Mutating an antibody Fv against a YlxR domain-containing protein

The target is a YlxR domain-containing protein from the Terrabacteria group: MMKKIPLRKCVVTGEQFPKQELLRVVKTPTGEIHVDLSGRANGHGAYLKKETSVVKLAQKNKALERAFKMKIEESVYEEILRAVQ

The starting Fv, numbered sequentially along each chain, is: VH: QVQLVQSGAEVKKPGASVKVSCKAFGYTFTDYYMHWVRQAPGQGLEWVGWINAKKGIARYAQKFQGRVTMTRDTSISTAYMELSRLRSDDTAVYYCAREDKDNPYVLGSWGQGTMVTVSS VL: DIQMTQSPSSVSASVGDRVTIACQASQYVSIAVNWYQQRPGKAPQLLIYKASTLHSGVPSRFSGSGSGTDFTLTINSLQPEDFATYYCQQFQYGSITFGGGTKLEIK

All complexes described here are computed models, and all binding outcomes are predictions rather than measurements.

1. Modeling suggests that, with heavy-chain Y33R/light-chain Y28H, the binder loses much of its affinity. In the starting design, heavy-chain Y33 hydrogen-bonds to target E78 and rests against E78 and R82, while light-chain Y28 lies against target S38 and R40. The mutant cannot be placed reliably, so its contacts are unknown. The starting design remains the incumbent, the best so far and the basis for the next design.

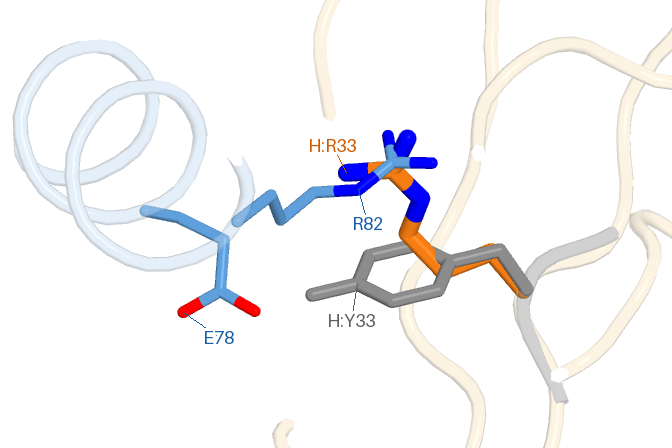
Heavy-chain Y33R is overlaid on the earlier pose near target E78 and R82, with the old side chain gray, the new one orange and target residues blue. Here and below, any dashes link polar atoms that lie close in one sampled model; the text follows the consensus of the predictions, so the two can differ.

2. When introduced into this binder, heavy-chain Y33P/E99M is predicted to impair binding severely. No dependable pose emerges, but proline lacks the hydroxyl that reaches target E78, and methionine cannot replace the salt bridge from heavy-chain E99 to target R82.

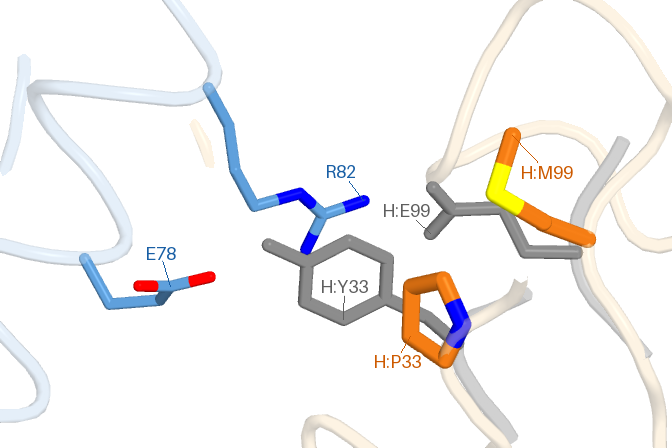
Heavy-chain Y33P/E99M is overlaid on the earlier pose beside target E78 and R82.

3. With heavy-chain I57K/R59Y, the binder likely ranks far below the incumbent. Heavy-chain I57 lies along the target helix at E74, S75 and E78, and heavy-chain R59 forms a salt bridge with target E79 and a hydrogen bond to the target I33 backbone. The mutant's placement is uncertain, though losing the charge pair is a plausible cost.

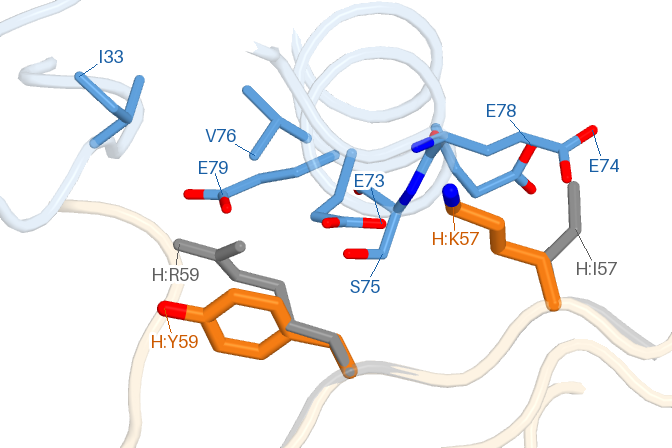
Heavy-chain I57K/R59Y is overlaid on the earlier pose near target I33, E74, S75, E78 and E79.

4. Modeling suggests that, with heavy-chain P104S, the binder roughly retains its affinity. Proline and serine alike only graze target R82, and a new contact between heavy-chain W50 and that arginine brings no evident benefit. The mutation is not kept.

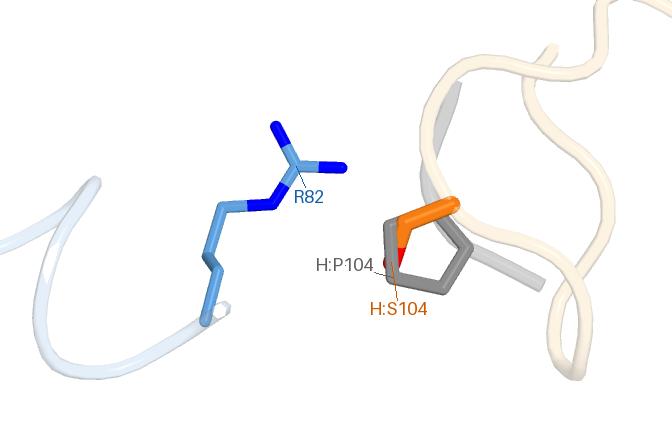
Heavy-chain P104S is shown beside target R82.

5. Introducing heavy-chain Y33R/N52Y is predicted to weaken binding greatly. Both original residues hydrogen-bond to target E78, so the pair may disrupt the polar contacts around that glutamate. The modeled complex is too uncertain to confirm this.

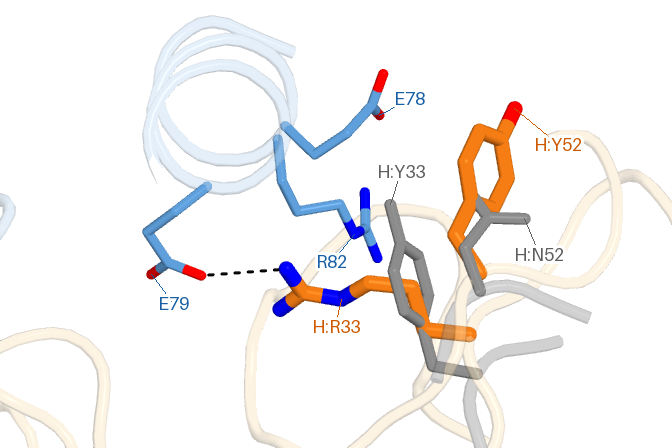
Heavy-chain Y33R/N52Y is shown with target E78, E79 and R82.

6. With light-chain Y93I, the binder likely ranks above the incumbent. The tyrosine only brushes target H34, V35 and E79, whereas isoleucine fits against target H34 and A41 and hydrogen-bonds to H34 through its backbone. Heavy-chain R59 also gains a hydrogen bond to target H34, and heavy-chain K55 settles against target E78. The smaller, branched side chain may let both chains seat more closely. This design becomes the incumbent.

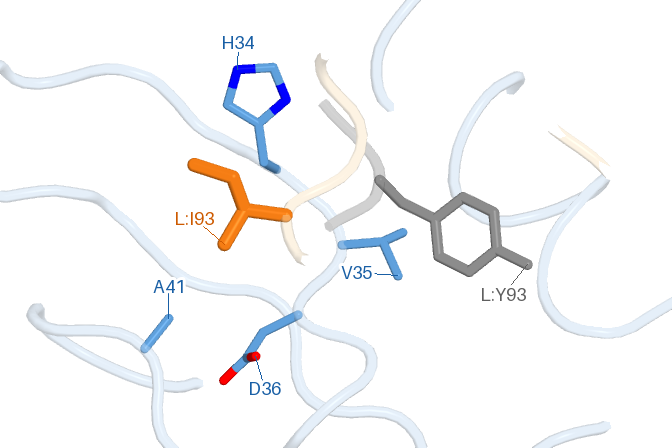
Light-chain Y93I is shown near target H34, V35, D36 and A41, with the old binder overlaid on the new pose.

7. Modeling suggests that, with heavy-chain D102V/light-chain I93N, the binder loses affinity. Heavy-chain position 102 makes no lasting target contact in either form. Light-chain N93 still touches target H34 but gives up the backbone hydrogen bond and the contact with target A41, and heavy-chain R59 disengages from H34. Loss of the nonpolar isoleucine is therefore the likelier cause.

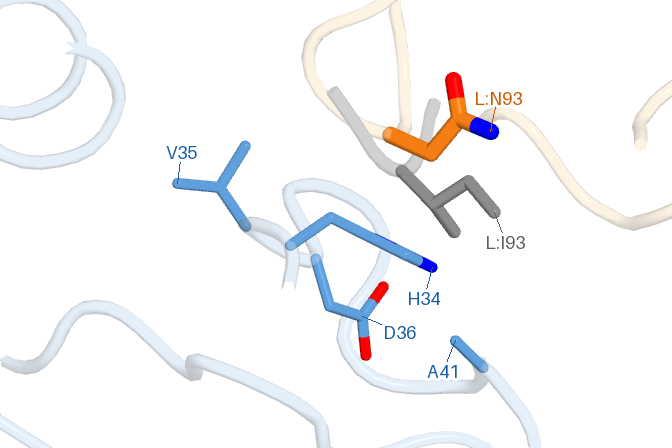
Light-chain I93N is shown with target H34, V35, D36 and A41.

8. When introduced into this binder, light-chain A32L/Q92N is predicted to improve binding. Leucine reaches target L37 and S38, where alanine has no steady contact. The shorter amide at light-chain 92 keeps hydrogen bonds to target L37 and S38 but loses the one to D36, and light-chain S30 now meets target S38. Closer packing around this target loop may explain the gain, although neither mutation is tested alone. Both are carried forward.

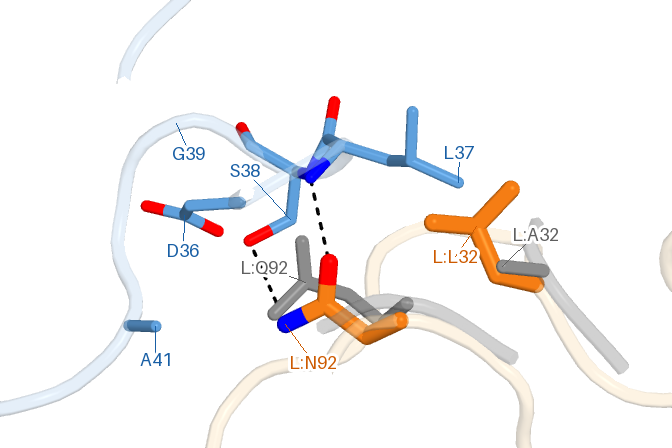
Light-chain A32L/Q92N is shown with target D36, L37, S38 and A41.

9. With heavy-chain Y33I/light-chain N92R, the binder likely ranks below the incumbent. Isoleucine still touches target R82 but no longer engages E78. Arginine keeps the backbone pairing with target L37 and lies against S38 and A41, yet loses the hydrogen bonds to S38. Both sites give up polar contacts, and either could be responsible.

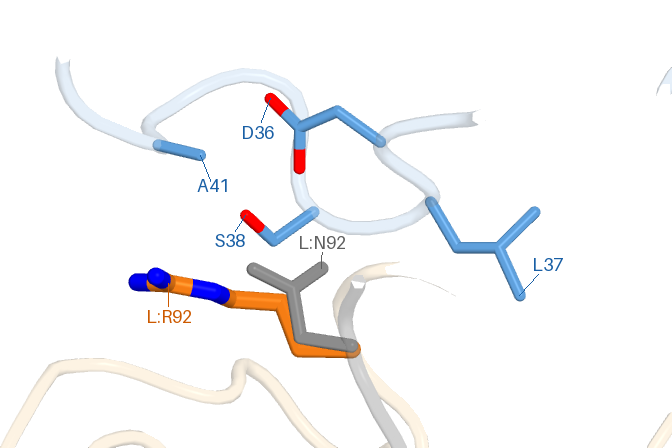
Light-chain N92R is shown with target D36, L37, S38 and A41.

10. Modeling suggests that, with heavy-chain R59N/light-chain N92Q, the binder loses affinity. Glutamine restores the hydrogen bond to target D36. Heavy-chain N59, however, touches only target S75, losing the salt bridge to E79 and the hydrogen bonds to I33 and H34. A short, neutral side chain seems unable to span the target's helix and strand as arginine does.

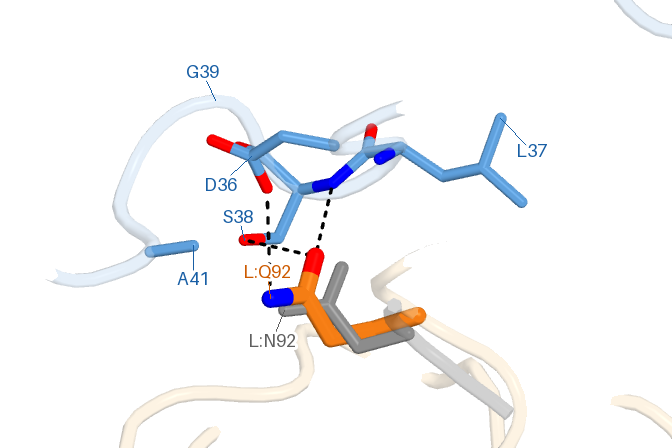
Light-chain N92Q is shown with target D36, L37, S38, G39 and A41.

11. Introducing light-chain G94A/I96L is predicted to strengthen binding. Glycine's backbone hydrogen bond to target H34 gives way to alanine's packing against target E79, while light-chain position 96 makes no steady contact before or after. Light-chain N92 gains a hydrogen bond to target D36, although light-chain S30 slips off target S38. The added methyl group or a shift in the loop may account for the gain. Both mutations enter the incumbent.

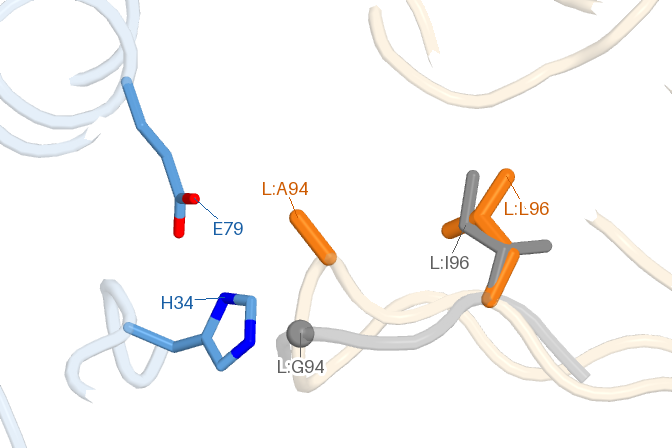
Light-chain G94A/I96L is shown with target H34 and E79.

12. With heavy-chain I57V/light-chain Y28F, the binder likely ranks alongside the incumbent. Valine still covers target E74, S75 and E78, and phenylalanine still lies against target S38 and R40. Isoleucine's extra carbon and tyrosine's hydroxyl thus appear dispensable. The incumbent is unchanged.

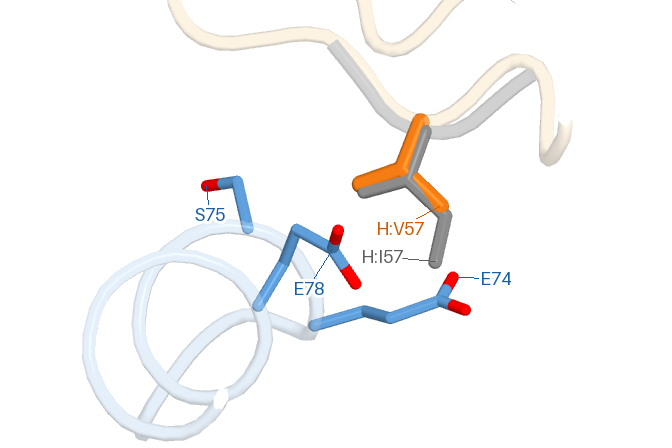
Heavy-chain I57V is shown with target E74, S75 and E78.

13. Modeling suggests that, with heavy-chain I57A/light-chain S95P, affinity falls sharply. Unlike valine, alanine reaches only target S75, and proline loses serine's contact with target H34. Heavy-chain Y33 and W50 also come away from target E78. New contacts with target L37 apparently do not make up for this looser hold on the helix.

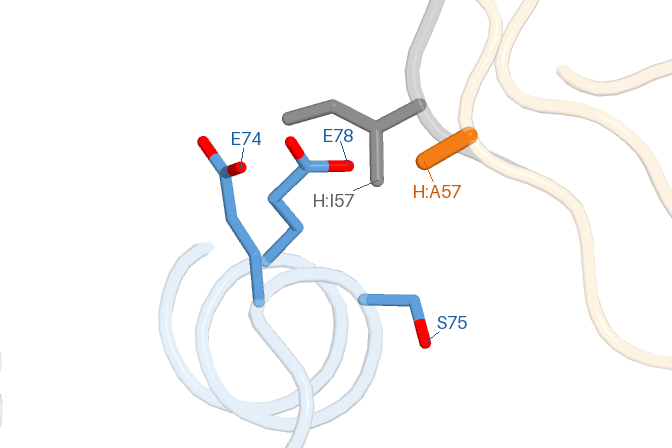
Heavy-chain I57A is shown with target E74, S75 and E78.

14. When introduced into this binder, heavy-chain Y33Q/light-chain N92T is predicted to impair binding. Glutamine hydrogen-bonds to target R82 but lacks tyrosine's contacts with E78. Threonine preserves the backbone pairing with target L37 but loses the hydrogen bonds to D36 and S38. Polarity alone seems insufficient without suitable reach and geometry.

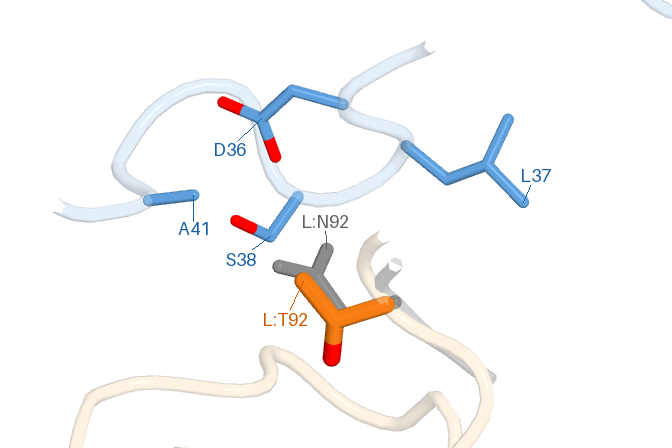
Light-chain N92T is shown with target D36, L37, S38 and A41.

15. With heavy-chain R59L/light-chain S30I, the binder likely ranks far below the incumbent. Light-chain position 30 only skims target S38 in either form. Leucine keeps the contact with target S75 but loses arginine's bonds to I33, H34 and E79, which makes the heavy-chain mutation the more probable cause.

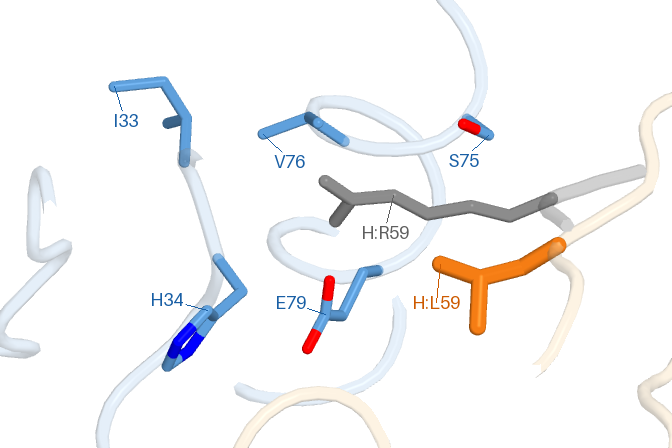
Heavy-chain R59L is shown with target I33, H34, S75 and E79.

16. Modeling suggests that, with heavy-chain Y33D/K55R, the binder loses affinity. Aspartate forms a salt bridge with target R82 but drops tyrosine's contacts with E78. The new arginine keeps lysine's salt bridge to target E78 without its packing. The added charge pair apparently cannot repay what is lost around that glutamate.

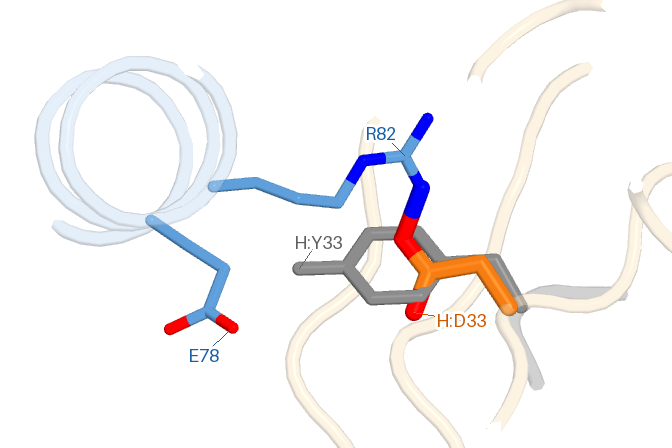
Heavy-chain Y33D is shown with target E78 and R82.

17. Introducing heavy-chain Y33D/light-chain N92Q is predicted to impair binding severely. Aspartate again loses target E78, and this time has only its salt bridge to R82. Glutamine maintains the hydrogen bonds to target D36, L37 and S38, but light-chain L32 and Q27 lose their packing against target S38 and N42, respectively. The longer amide may unsettle its neighbors, though the contacts do not clearly explain the larger drop than in design 16.

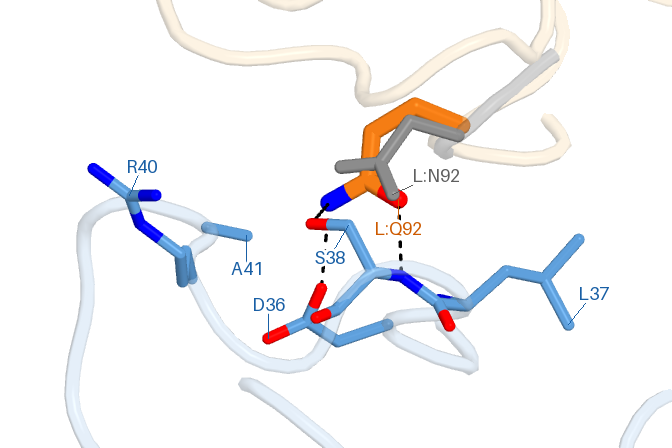
Light-chain N92Q is shown with target D36, L37, S38, R40 and A41.

18. With heavy-chain R59Y/light-chain N92Y, the binder likely ranks far below the incumbent. Heavy-chain Y59 still hydrogen-bonds to target H34 but loses the bond to I33 and the salt bridge to E79. Light-chain Y92 rests against target L37 and S38 but forfeits the hydrogen bonds to D36 and S38. Aromatic bulk seems a poor substitute for these polar contacts.

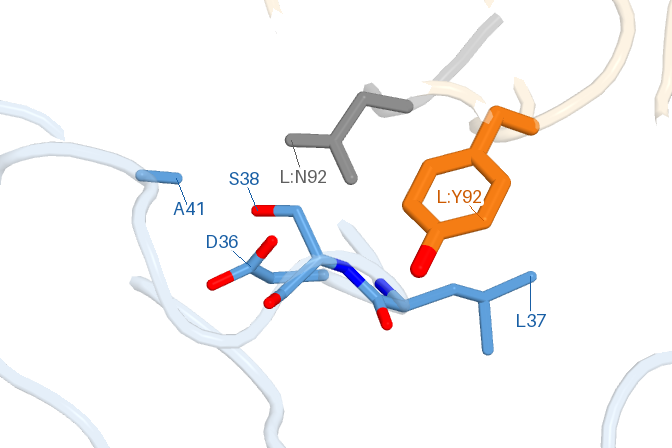
Light-chain N92Y is shown with target D36, L37, S38 and A41.

The best design overall is design 11, which carries light-chain A32L/Q92N/Y93I/G94A/I96L and an unchanged heavy chain. Its interface is modeled with confidence, and it is predicted to bind far better than the starting Fv.

Its sequence is: VH: QVQLVQSGAEVKKPGASVKVSCKAFGYTFTDYYMHWVRQAPGQGLEWVGWINAKKGIARYAQKFQGRVTMTRDTSISTAYMELSRLRSDDTAVYYCAREDKDNPYVLGSWGQGTMVTVSS VL: DIQMTQSPSSVSASVGDRVTIACQASQYVSILVNWYQQRPGKAPQLLIYKASTLHSGVPSRFSGSGSGTDFTLTINSLQPEDFATYYCQQFNIASLTFGGGTKLEIK

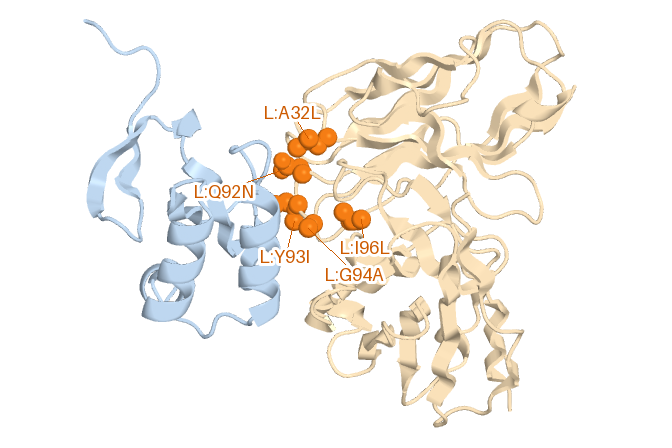
The final complex is shown with the target pale blue, the binder pale orange and side chains that differ from the start as orange spheres.

On the target helix, the predictions favor a heavy chain that surrounds E78 and pairs with the nearby charges. Heavy-chain Y33, W50, N52 and K55 converge on target E78, heavy-chain E99 pairs with target R82, and the long, positive heavy-chain R59 links target E79 to the strand at I33 and H34. Heavy-chain position 57 suits a branched nonpolar residue, either isoleucine or valine.

Along the target strand and loop from H34 to A41, the predictions favor aliphatic packing around a compact hydrogen-bonding amide: light-chain L32 and I93 with N92. They also favor light-chain A94, which touches target E79, together with L96, and accept either tyrosine or phenylalanine at light-chain 28. Of the gains, only that of light-chain Y93I is isolated.

The predictions disfavor replacing heavy-chain Y33 or R59, even when the new residue bonds to target R82. Designs with alanine at heavy-chain 57, proline at light-chain 95, asparagine at light-chain 93, or arginine, threonine or tyrosine at light-chain 92 also fare worse. Each of these cautions comes from paired mutations, so the best supported are those for heavy-chain 33 and 59, where the predicted loss recurs with different partners.